Student: The site features a tryptophan on one of the target's loops. What protein is this, and what is the binder?

Tutor: The target is a serine aminopeptidase S33 domain-containing protein from Alphaproteobacteria, possibly just one domain. The binder is a nanobody, numbered sequentially along its chain. All structures and binding changes here are predictions, not measurements.

Student: Here is the target: MISFYFGSTDRRLFGAYHPAQGGGGNRAVLLCYPWGFEYANAHRSMVRLANLLSQAGYHALRFDYYGTGDSAGEDRDADLSGAREDIARAIGELRELSGVETVSIIGLRLGAALAVMTTRDMPSMVDRLVLWDPVIDGVRYMEELYDLDDSLNIPGVGSAGVFSVEDGGGREVMGLPLTARVASEISGVKLTTTLSGLPNETLVIVTCASSGQKGLKAYVDGTNGQSTFERIEDHAAWHEDWPDNAGVIPVSVLNRILSWMR

And the starting nanobody: QVQLAESGGGLVQAGGSLRLSCAASGRGSGFLVMGWFRQAPGKERDFVAGIITWNGKTYYADSVKGRFTITRDNYKNTLYLQMDSLKPEDTAVYYCKGVRLGPGTIKPEPVWGQGTLVTVSS

This is the structural model for those sequences.
Amino acid sequence: MISFYFGSTDRRLFGAYHPAQGGGGNRAVLLCYPWGFEYANAHRSMVRLANLLSQAGYHALRFDYYGTGDSAGEDRDADLSGAREDIARAIGELRELSGVETVSIIGLRLGAALAVMTTRDMPSMVDRLVLWDPVIDGVRYMEELYDLDDSLNIPGVGSAGVFSVEDGGGREVMGLPLTARVASEISGVKLTTTLSGLPNETLVIVTCASSGQKGLKAYVDGTNGQSTFERIEDHAAWHEDWPDNAGVIPVSVLNRILSWMR
Amino acid sequence: QVQLAESGGGLVQAGGSLRLSCAASGRGSGFLVMGWFRQAPGKERDFVAGIITWNGKTYYADSVKGRFTITRDNYKNTLYLQMDSLKPEDTAVYYCKGVRLGPGTIKPEPVWGQGTLVTVSS
């Protein structure tokens, strides 16, 4: 795996490139991380998947969005419109690194929604999509985040602990600023609508029940086998990143993604 | 089953110190948020201190700021409360709380310990 920086001087992004093994890789895949604490919790699963894809002959790229991880910017600078631009730039970077003309995308949680939005802007640049426990309804996703934050019942944090931020108010969620701009962008996520009409062959995997899955499944079933919706009994990759020895890596999910992409 | 076990309570003179421990065990003992609460005789359970596990951000009740310190040992899966400059008003049963996501769901699941008694004498 090769670590590097890409993007512009004022929007520098961290990348981790996993070259295809076996010398003949003509396929490439971009991995789109989830947002916030889900990013941290999913990291080991995303690294494992990238390594397995590389061993299976894929050029794989992981990267951090602006304002996240080892990329430039601060937590409060991160937003969804910027993350969509970062995905588009990462597609270009992976094409140059690998020499492959079109790339597949695997997105987890909010990363899945961002991947579909970016694909709608450039569908001919994207081969296939894997939507892994996708955020389908942004309003419901915001409710999930608030429920987690409120569950400890800390005075001055959660629903009672509103923090003012530069873009006209907002709050802190799980230790990160959630600006009014980002809250509005997340609330606008409607995955099934954004996916509708895209030509890209798509695998949807779900491990947890969440809002909007019936509508997404109905859409996918209506594609007459071009796309697939699967429920897999396994760990949710964005849950707890505090494993004892075994870790919480959803092996069945990773194996299904690998088999589907072969 | 996920469990939390407190220890380190006891009798201490005013101005003294104690360190409470909360050991997490069982499948799914990864918590998103952890904290300490206390309940004095005849009173409701009150928040003392909390920590968000993924980034280590901490929170304190006003009555304990500057005297109490919450920390977490990632390797031992253990939460600590260092209590300095103890006052008789700090006398209570101290409870550890953790919040996790239940299997197959996105709903928060709180887990409580059994409590440990702290008595601060004048």

Each design is compared with the best so far, the reference. Binder P108, in CDR3, rests against target D147, L148 and S151. Judge P108S: does predicted binding drop?

Tutor: No, it holds steady. Serine keeps L148 and hydrogen-bonds to S151, perhaps offsetting the lost packing. The reference stays.

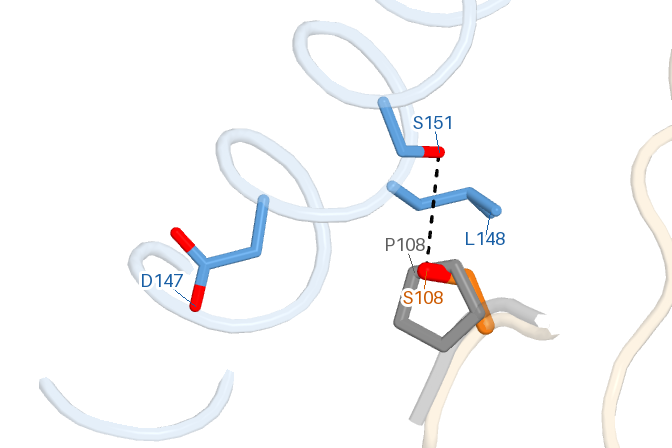
P108S beside target D147, L148 and S151, with the old side chain gray, the new orange and target residues blue. These views use one predicted model apiece and draw its polar contacts as dashes; the discussion ignores those that don't recur across predictions.

Student: Binder W54, in CDR2, packs against target F37, A40 and L176 and hydrogen-bonds to M174's backbone. Is W54I an improvement or a regression?

Tutor: A predicted regression, with no reliable pose. Isoleucine probably cannot fill the indole's space, and its side chain donates no hydrogen bond.

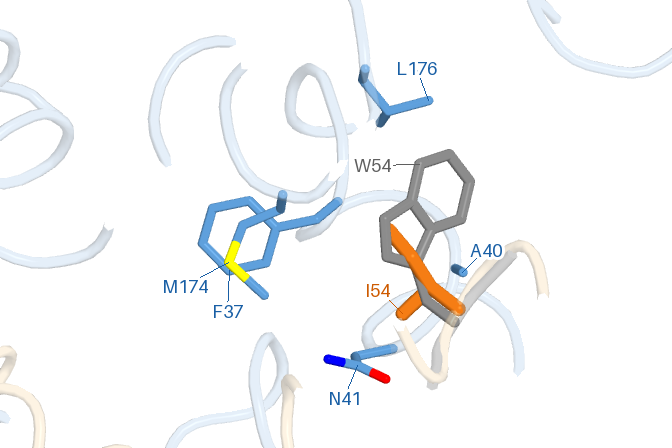
W54I beside target F37, A40, M174 and L176.

Student: Next door, binder N55 hydrogen-bonds to the backbone of target G175. Is N55L a gain or a loss, in your view?

Tutor: Seemingly a gain, as modelled. Leucine lies against G175 and L176, so nonpolar packing may be worth more here than that bond. This becomes the reference.

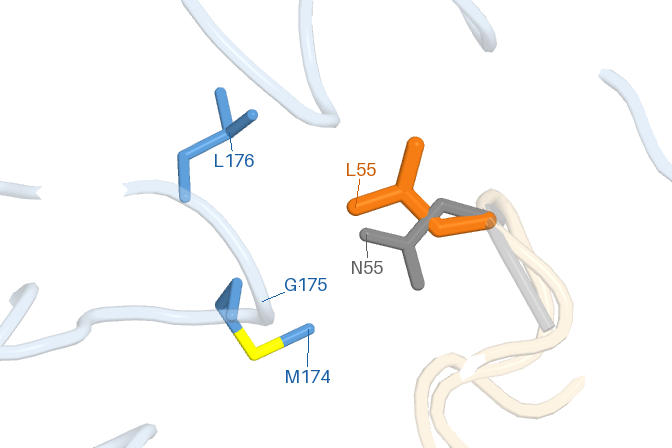
N55L beside target M174, G175 and L176.

Student: Binder S29, in CDR1, grazes target D241 and W242. Binder Y59, in CDR2, packs on I154 and V157 and hydrogen-bonds to E172. Say we combine S29V and Y59I: gain, loss or no real change?

Tutor: A predicted loss. Valine packs on W242, while isoleucine retains only V157. Losing I154 and E172 may be responsible, but this design cannot separate the swaps.

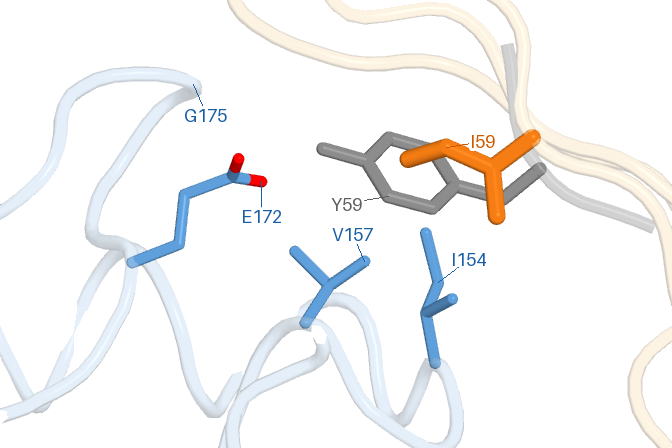
Y59I beside target I154, V157 and E172.

Student: Judge Y59Q alone, replacing that tyrosine and its three partners with a glutamine. Does predicted binding drop?

Tutor: Yes, it drops. Glutamine makes no lasting contact. Though polar, it seems unable to replace a hydroxyl held in position by a ring.

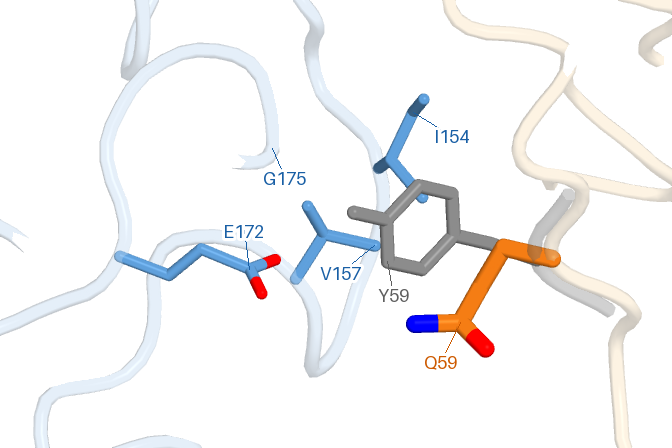
Y59Q beside target I154, V157 and E172.

Student: Binder G28, in CDR1, just brushes target D241. Is G28L an improvement or a regression?

Tutor: A large predicted regression. Leucine finds no steady partner, the pose shifts, and contacts with target M174 and W242 are lost. The loop may need a backbone shape that glycine permits.

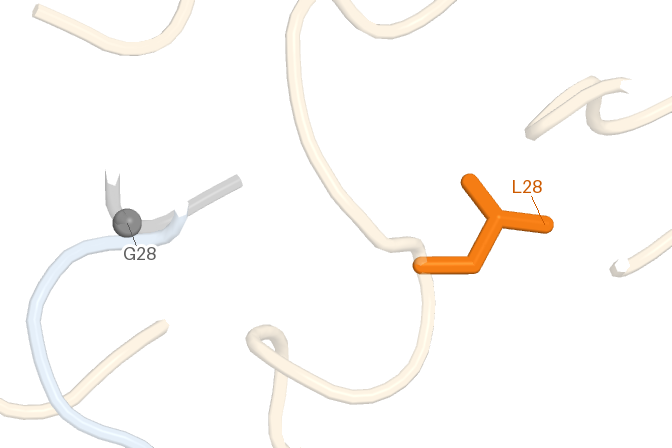
G28L, with the old binder overlaid on the new pose and no target residue near enough to draw.

Student: Binder V33, also in CDR1, touches target L152 and M174. Would you call V33L a gain or a loss?

Tutor: A gain, by prediction. Leucine keeps both and reaches target L148, which binder L101 now touches too. The longer side chain probably fills this hydrophobic patch better. It joins N55L in the reference.

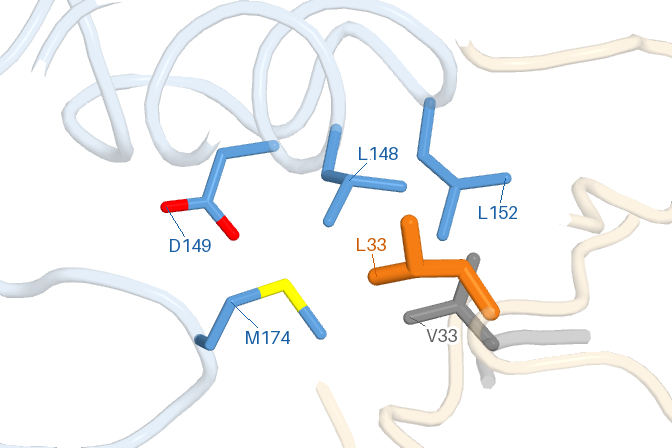
V33L beside target L148, L152 and M174.

Student: Binder G50, in CDR2, skims target L152, and G102, in CDR3, skims H239. Say we introduce G50Q and G102N: gain, loss or no real change?

Tutor: A large predicted loss. The new side chains only graze I154 and H239, and the binder shifts, losing packing against target L152, P155 and M174. Crowding or backbone strain could explain it, with either swap or both responsible.

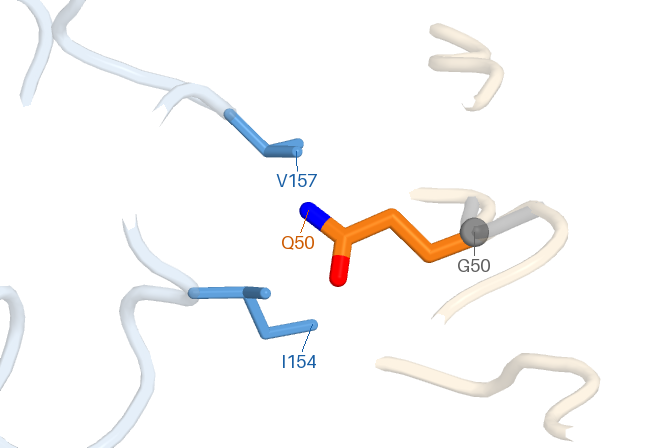
G50Q near target I154 and V157, with the old binder overlaid on the new pose.

Student: Binder T105, in CDR3, hydrogen-bonds through its backbone to target H239. Judge T105S: does predicted binding drop?

Tutor: No, it stays level. The backbone bond survives, so the methyl group apparently matters little. The reference is unchanged.

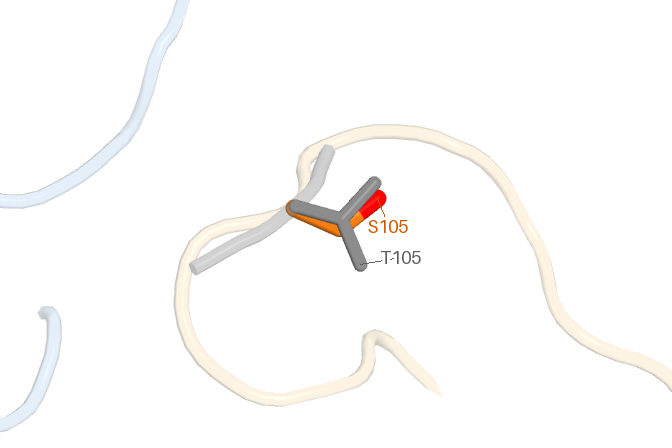
T105S, with no target residue near enough to draw.

Student: Binder G30, in CDR1, lightly touches target E240, D241, W242 and N245. Is G30E an improvement or a regression?

Tutor: A regression in predicted binding, although glutamate packs against D241, W242 and P243. Placing an acid beside E240 and D241 may cost more than that packing earns.

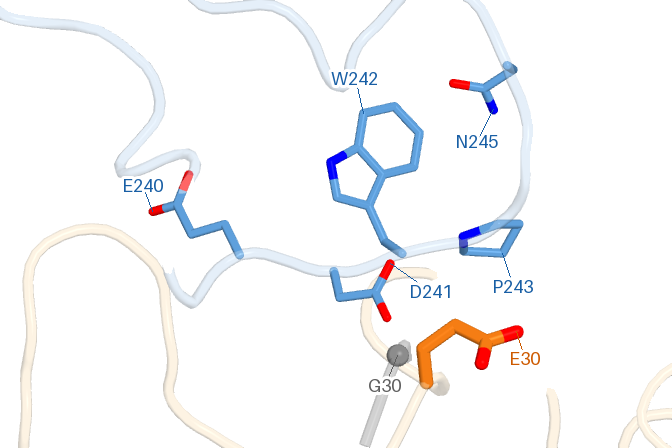
G30E beside target E240, D241, W242 and P243.

Student: Back to binder Y59, which contacts target I154, V157 and E172. Is Y59F a gain or a loss?

Tutor: Seemingly a loss, as computed. The ring still packs on I154 and V157, but the E172 bond is gone. Since the swap removes only the hydroxyl, that bond likely matters.

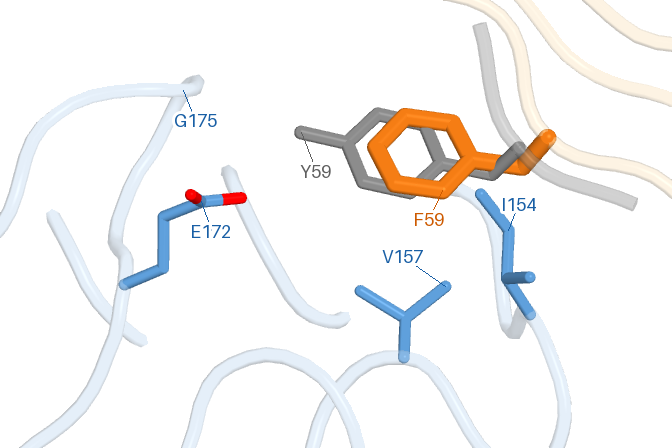
Y59F beside target I154, V157 and E172.

Student: Say we give that same tyrosine's place to tryptophan, Y59W. Gain, loss or no real change?

Tutor: A predicted loss. Tryptophan also covers I154 and V157 without bonding to E172, and binder T105 loses its bond to target H239. Every replacement tried at 59 lacks the E172 bond, a plausible common cause.

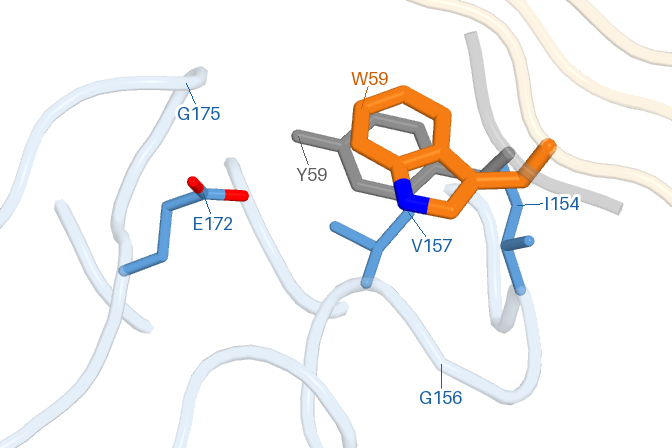
Y59W beside target I154, V157 and E172.

Student: Binder M34, in CDR1, has only a glancing contact with target L152. Judge M34L: does predicted binding drop?

Tutor: No, it holds. Leucine is just as peripheral, which probably explains the tolerance. The reference keeps methionine.

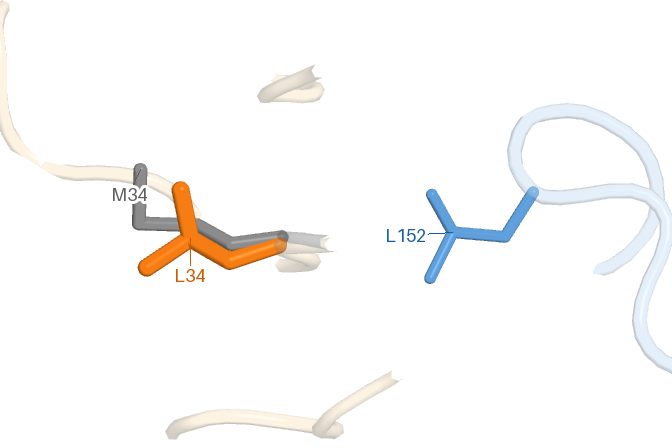
M34L beside target L152.

Student: Binder L33 sits against target L148, L152 and M174. Is L33H an improvement or a regression?

Tutor: A predicted regression. Histidine keeps L152 and M174 and hydrogen-bonds to S151 and L148's backbone, but neither it nor binder L101 packs on L148. Those bonds may not repay burying a polar ring among hydrophobic residues.

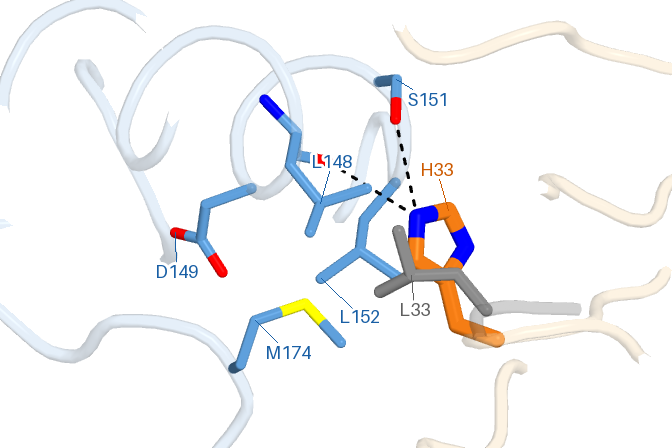
L33H beside target L148, S151, L152 and M174.

Student: In CDR3, binder I106 packs on target E144 and S210, while P110 has no steady partner. Are I106T and P110E together a gain or a loss?

Tutor: Seemingly a gain, as predicted. Threonine packs on E144 and hydrogen-bonds to it, and glutamate lies against S151. Binder L101 also reaches target F37, and binder G104 forms a backbone bond with target A209. A hydroxyl plausibly suits E144's carboxylate, but neither swap is tested alone. Both enter the reference.

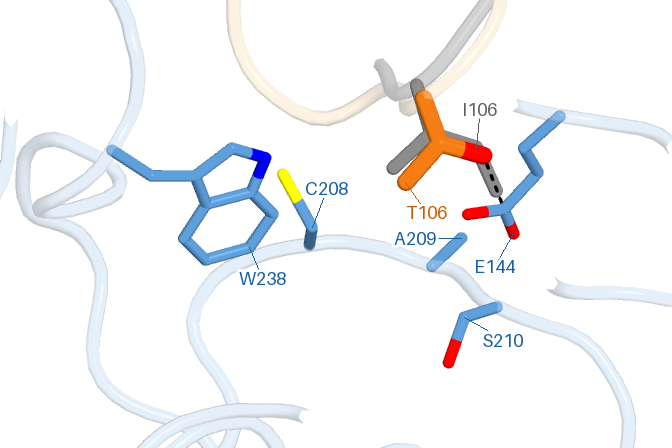
I106T beside target E144, A209 and S210.

Student: Which design is best overall?

Tutor: That one, carrying V33L, N55L, I106T and P110E. It is predicted to bind far better than the start, with a confidently modelled interface.

Its sequence is: QVQLAESGGGLVQAGGSLRLSCAASGRGSGFLLMGWFRQAPGKERDFVAGIITWLGKTYYADSVKGRFTITRDNYKNTLYLQMDSLKPEDTAVYYCKGVRLGPGTTKPEEVWGQGTLVTVSS

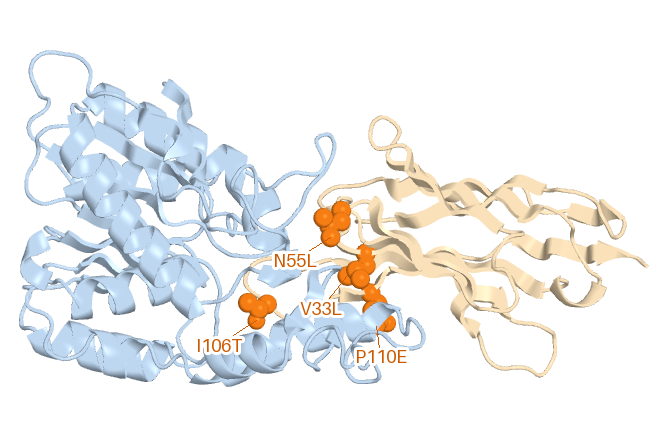
The final complex, with the target pale blue, the binder pale orange and the changed side chains as orange spheres.

Student: What does this target want from a binder?

Tutor: The predictions favor hydrophobic coverage of target F37, L148, L152, M174 and L176, using tryptophan at binder 54 and leucines at 32, 33 and 101, with another leucine at 55 against target G175. They favor tyrosine at binder 59, its ring on target I154 and V157 and its hydroxyl bonded to E172, which also forms a salt bridge with binder K57. In CDR3, they favor threonine at 106 and glutamate at 110 as a pair, facing target E144 and S151, while 105 and 108 tolerate serine.

They argue against isoleucine at binder 54, histidine at 33, glutamate at 30 beside the target's acidic loop, and losing the tyrosine at 59. Binder glycines deserve particular caution: replacing G28, or G50 and G102 together, brings the largest predicted losses, though they hardly touch the target.